Engineer: The starting design is a 91-residue minibinder against a non-specific serine/threonine protein kinase from Protostomia, possibly just one domain of it.

Target: MANLANIHAKETVISDDYKITDKVLGLGINGKVLECYHRKTWEKYALKVLRDEPKSRREVDLHLRANGCKNIVKIIDVYYHPFPKVPSILVVMEW

Starting design: MSKEYPRKVPKKLIEEALKNGMGVFINRSKDGNHVVAVFDPKKNTIIAYSKKTGKFYEIPVDESPEEILKAFPAAGHIRVRSLEEFEELIQ

How does it sit?

Analyst: Structures and outcomes here are computed, not measured, and may be mistaken. The binder's I46, A48, I59 and F72 gather around the target's W42. Binder Y57 hydrogen-bonds to the W42 backbone and, with I59, rests against target Y37. Along the neighboring target loop, the binder's V35 meets T41, while its A75 and H77 engage R39. Binder S50 and K51 hydrogen-bond to target E43, and binder V61 and E63 lie against target K19, with E63 forming a salt bridge.

Engineer: What does A48R/E63R do to affinity?

Analyst: It is predicted to lower it, leaving no reliable pose. Binder A48, on strand 3, fits against target W42, where arginine may be too bulky. Loop residue E63 pairs with target K19, so arginine there would turn attraction into repulsion. Either swap could be responsible, and the starting design remains the incumbent.

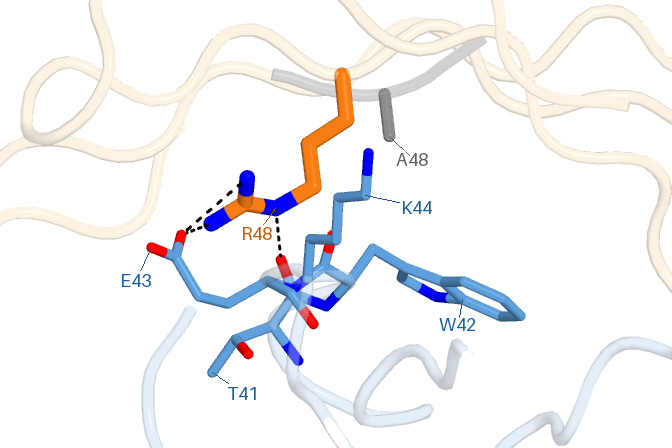
A48R beside target T41, W42, E43 and K44, with the old side chain gray, the new one orange and target residues blue. The close-ups each come from a single predicted structure, whose polar contacts are dashed; the discussion ignores those that don't recur across predictions.

Engineer: How does I59V/E63L/A75Q compare with the incumbent?

Analyst: It probably underperforms, and its placement is uncertain. Valine shortens the strand 4 side chain that reaches target Y37 and W42. Leucine cannot form the salt bridge to target K19, and glutamine needs more room where helix 2 meets target R39. These are plausible costs, but they cannot be separated.

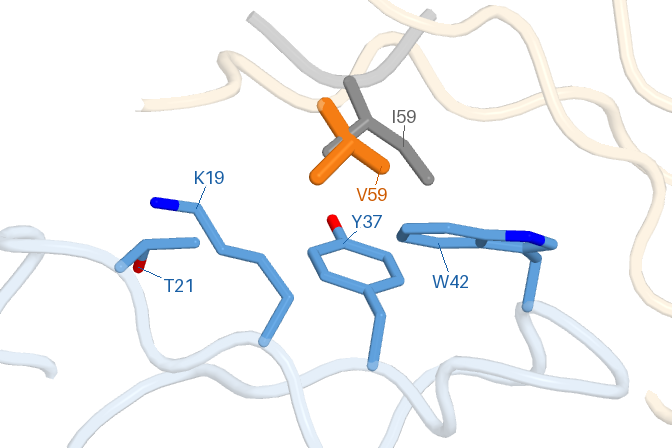
I59V with target K19, T21, Y37 and W42.

Engineer: Would V9I/F72L strengthen the grip?

Analyst: No, the predicted grip weakens, with no dependable pose. Binder V9 is a loop residue without lasting target contact, whereas F72 on helix 2 lies against target W42. Losing that aromatic face seems the likelier cause, though V9I could disturb the binder itself.

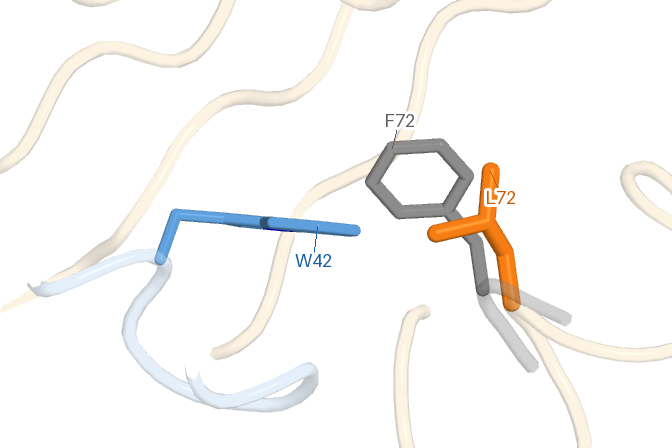
F72L next to target W42.

Engineer: What happens to affinity with N27A/A75V?

Analyst: It is expected to fall, and the binder finds no convincing position. N27, on strand 1, only grazes target K40, and alanine removes its polar group. A75 sits against target R39. Both valine here and glutamine earlier add bulk, so space may be tight, but neither swap comes alone.

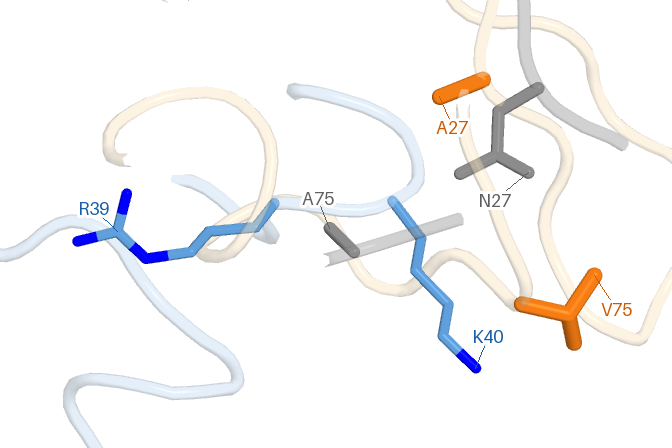
A75V and N27A laid onto the earlier design's pose, near target R39 and K40.

Engineer: How does Y49F/S50N measure up?

Analyst: It probably outperforms the incumbent, and takes its place. On strand 3, binder Y49 brushes target T41 and E43, and S50 hydrogen-bonds to E43. Neither new residue keeps a steady target contact in this candidate, so the contacts do not explain the gain.

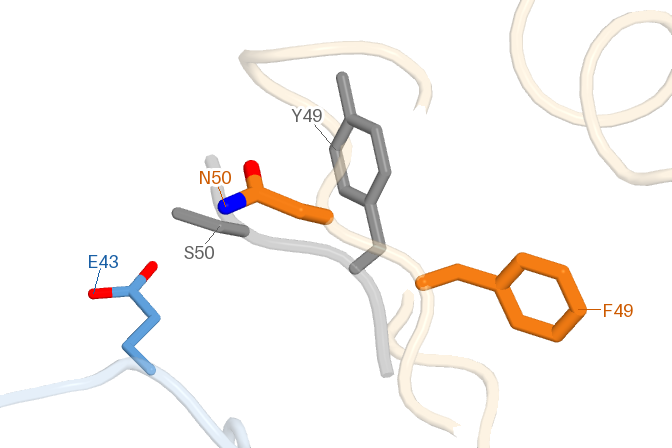
S50N and Y49F with target E43.

Engineer: Would A37L/H77Q tighten binding?

Analyst: No, modelled binding loosens and the pose becomes unreliable. Binder A37, on strand 2, sits just at the edge of target W42, and leucine might crowd that spot. In the incumbent, loop residue H77 hydrogen-bonds to the backbone of target R39 and K40. Glutamine can also donate hydrogen bonds, but perhaps not with the same geometry.

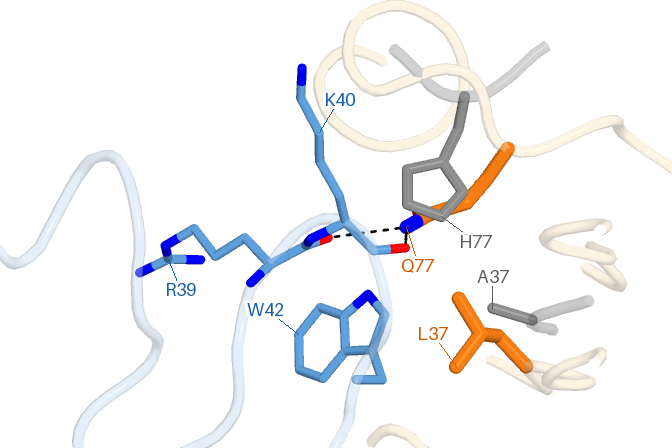
H77Q and A37L with target R39, K40 and W42.

Engineer: What does A37L/A71Q do to affinity?

Analyst: It lowers the predicted affinity, again without a trustworthy pose. Binder A71, on helix 2, makes only glancing contact with target R39. With H77 intact this time, suspicion falls on the shared A37L and crowding near target W42, although each partner swap could carry its own cost.

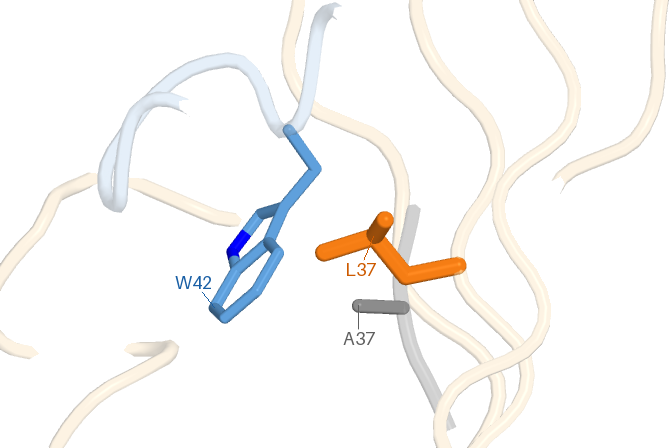
A37L beside target W42.

Engineer: How does Y57N/A71K fare against the incumbent?

Analyst: It probably does better, and both swaps carry forward. On strand 4, N57 keeps what tyrosine had: contact with target Y37 and a hydrogen bond to the W42 backbone. A ring is evidently unnecessary there. K71 now lies against target R39 despite their like charges. Its long hydrocarbon stem may supply useful packing, but neither swap can claim the gain alone.

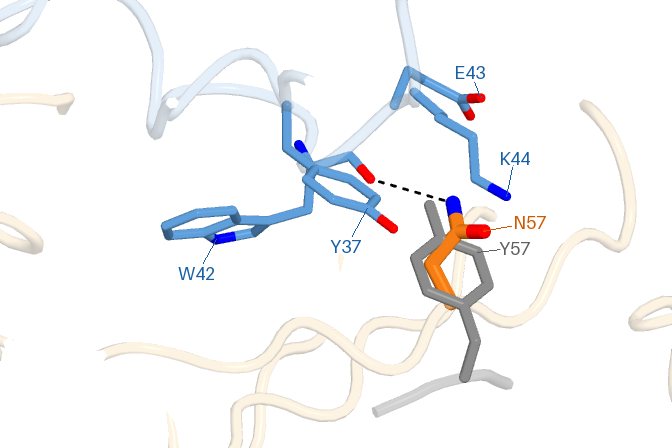
Y57N with target Y37, W42, E43 and K44.

Engineer: Would T53S/V61Q give a firmer hold?

Analyst: Yes, the computed hold strengthens, making this the incumbent. In a binder loop, S53 hydrogen-bonds to target E43, which threonine hardly reached. Binder N50 also gains a hydrogen bond to the target's T41 backbone. Meanwhile, Q61 only skims target K19 and R39, where valine sat against K19, and binder E63 loses its packing on K19 and its salt bridges to both. The new hydrogen bonds may outweigh those losses.

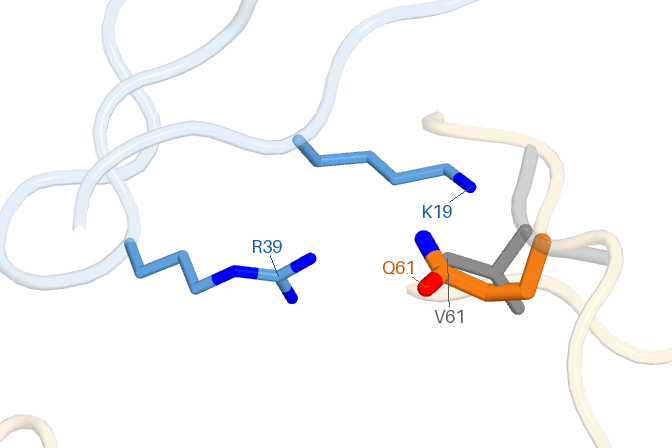
V61Q near target K19 and R39.

Engineer: Where does A37P/I59V/K71A leave affinity?

Analyst: Far lower in the prediction, with no credible pose. Proline removes a backbone hydrogen-bond donor and could distort strand 2 near target W42. Valine again trims the side chain facing target Y37 and W42, and alanine gives up the lysine stem lying along target R39. The drop may combine damage to the fold with lost packing.

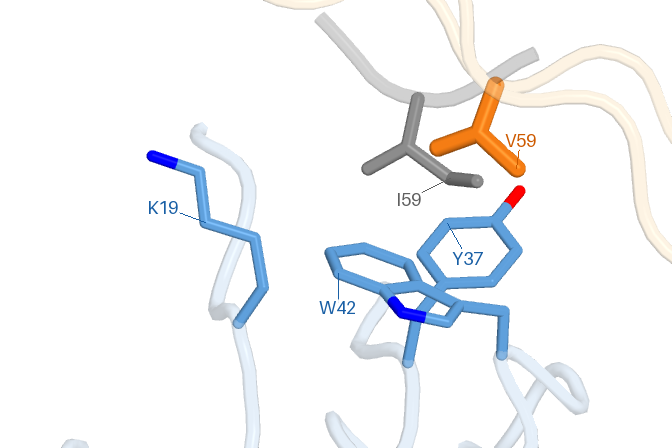
I59V with target K19, Y37 and W42.

Engineer: How does K8R/I26V/D62S compare?

Analyst: It probably beats the incumbent, so all three swaps stay. Binder positions 8, in a loop, and 26, on strand 1, have no steady target contact before or after. Loop residue D62 forms a salt bridge with target K19 in the outgoing design, but also sits near the negative target D22. Serine hydrogen-bonds to K19 without that repulsion, and binder E63 regains its K19 salt bridge. That is a reasonable explanation, though the other swaps may contribute.

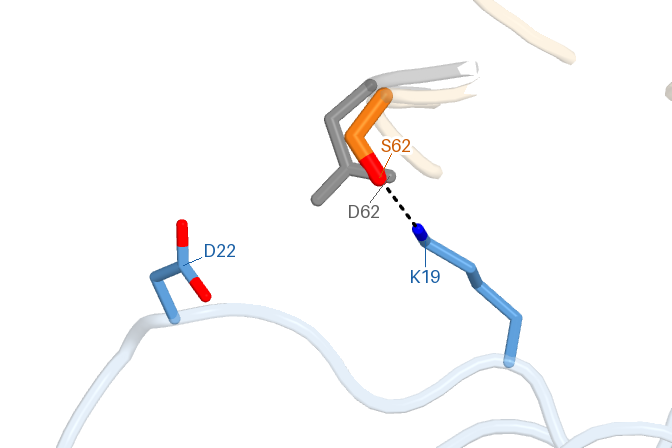
D62S with target K19 and D22.

Engineer: Would V24A/K70R strengthen binding?

Analyst: No, predicted binding stays roughly where it is, and the incumbent stands. Neither position 24 on strand 1 nor position 70 on helix 2 holds a contact with the target in either form. Binder I59 picks up contact with target K19, to no apparent benefit.

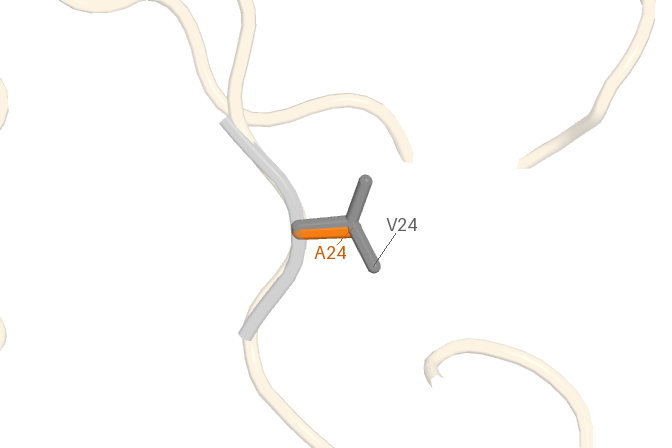
V24A, with no target residue close enough to be drawn.

Engineer: What is the effect of S29L/V36A/I46L on affinity?

Analyst: Modelled affinity drops. On strand 1, L29 reaches target T41, where serine had no stable contact. Position 36 on strand 2 stays off the target, and L46 on strand 3 still meets target W42. Binder N27 gains a hydrogen bond to the target's K40 backbone, and binder V35 reaches W42. Added contacts do not account for a loss. Leucine may fit W42 less well, or V36A may weaken the fold.

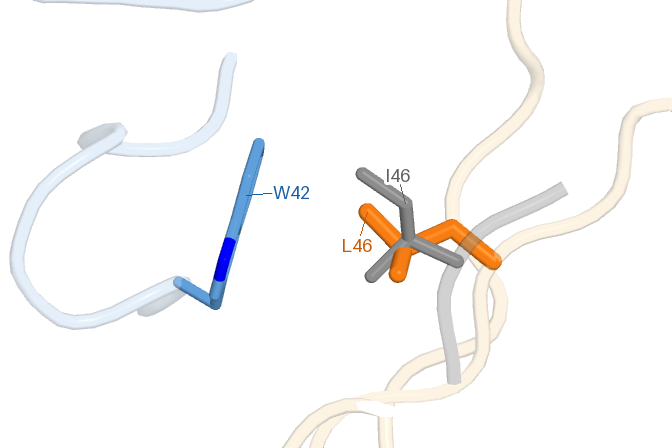
I46L against target W42.

Engineer: How does I46L/L83V stand against the incumbent?

Analyst: It probably falls short. L46 again contacts target W42, position 83 on helix 3 stays clear of the target, and binder I59 adds contact with target K19. Both candidates carrying I46L lose ground, which suggests that isoleucine's branching suits this strand position better. Still, each also shrinks a hydrophobic residue elsewhere.

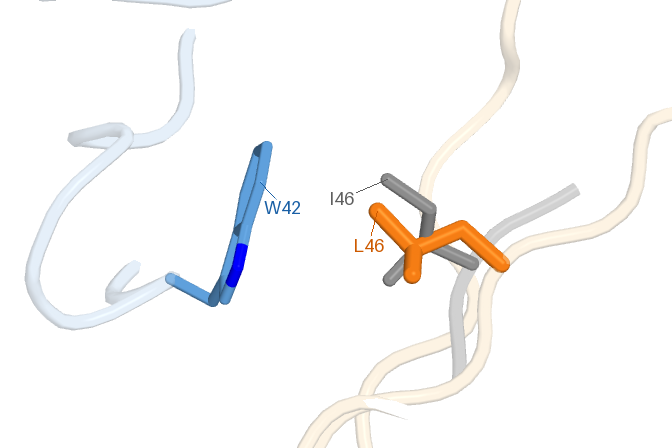
I46L alongside target W42.

Engineer: Would V35A/Q61V/E63Q improve the grip?

Analyst: No, it is predicted to weaken it greatly. A35 on strand 2 still touches target T41 with a smaller side chain, and V61 rests on target K19 as Q61 does in the incumbent. Q63 reduces the K19 salt bridge to a hydrogen bond. Binder N57 loses its bond to the target's W42 backbone, and S62 its bond to K19. New contacts appear, from binder N27 to the target's K40 backbone, binder A37 to W42, and binder K71 to target D16 as a salt bridge. They apparently cannot offset the weakened polar anchors.

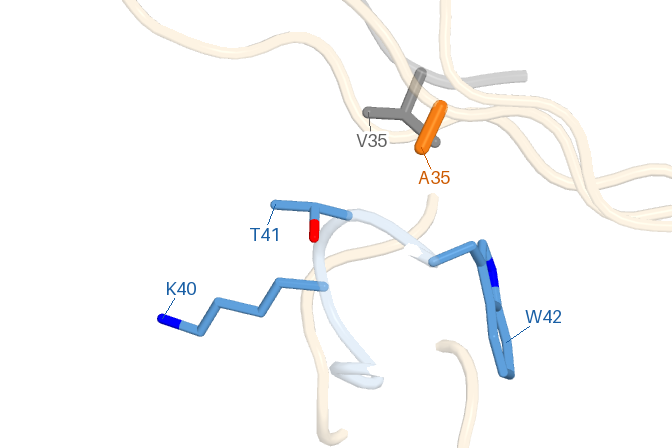
V35A with target K40, T41 and W42.

Engineer: What does S29L/N44G do to affinity?

Analyst: It is expected to reduce it. L29 only brushes target K40 and T41 here. Position 44 has no steady target contact either way, though glycine may loosen strand 3. Binder N27 gains its bond to the target's K40 backbone, while binder N50 loses its bond to the T41 backbone, perhaps a poor trade. The incumbent stays.

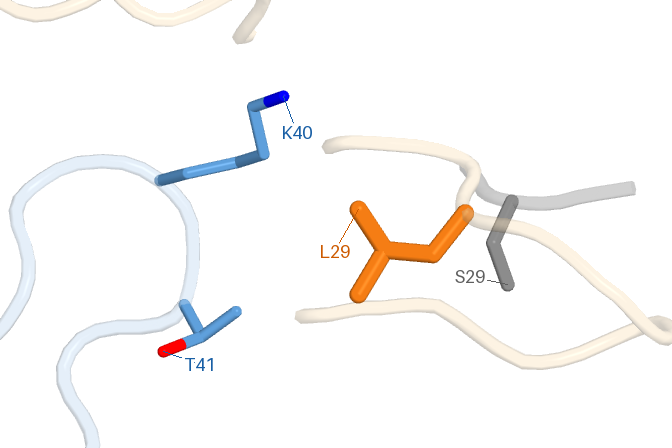
S29L near target K40 and T41.

Engineer: Which design comes out best overall?

Analyst: The one combining Y49F/S50N, Y57N/A71K, T53S/V61Q and K8R/I26V/D62S. It is predicted to bind far better than the start, with a confidently modelled interface.

Final design: MSKEYPRRVPKKLIEEALKNGMGVFVNRSKDGNHVVAVFDPKKNTIIAFNKKSGKFNEIPQSESPEEILKKFPAAGHIRVRSLEEFEELIQ

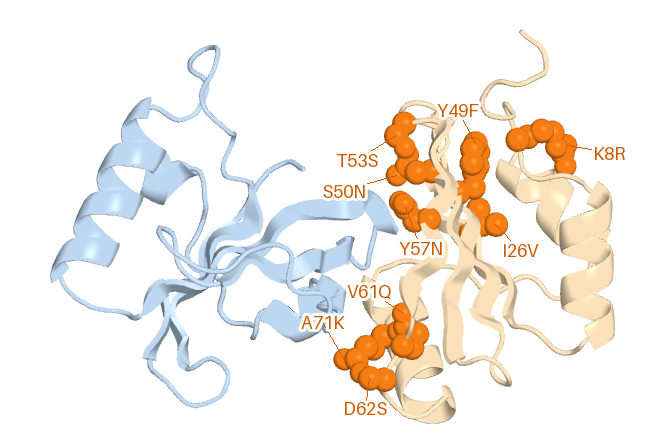
The whole final complex, with the target pale blue, the binder pale orange and side chains that differ from the start as orange spheres.

Engineer: What does this target want from a binder?

Analyst: The predictions favor a close hydrophobic fit around target W42, made by the binder's I46, small A48, I59 and aromatic F72, with I59 also covering target Y37 and V35 covering target T41.

Around that, they favor compact polar side chains. Binder N57 bonds to the target's W42 backbone, N50 to the T41 backbone and E43, and S53 to E43. Target R39 accommodates the binder's small A75 and long K71, while H77 holds the R39 and K40 backbone. At target K19, the favored arrangement is Q61 for packing, a neutral S62 for hydrogen bonding clear of target D22, and a negative E63.

They argue against bulk at binder positions 37, 48 and 75, proline at 37, leucine at 29 or 46, shrinking 35, 59 or 72, replacing H77, and removing the negative charge at 63. Because swaps always come in groups, these preferences are inferences, and extra contacts alone do not guarantee better predicted binding.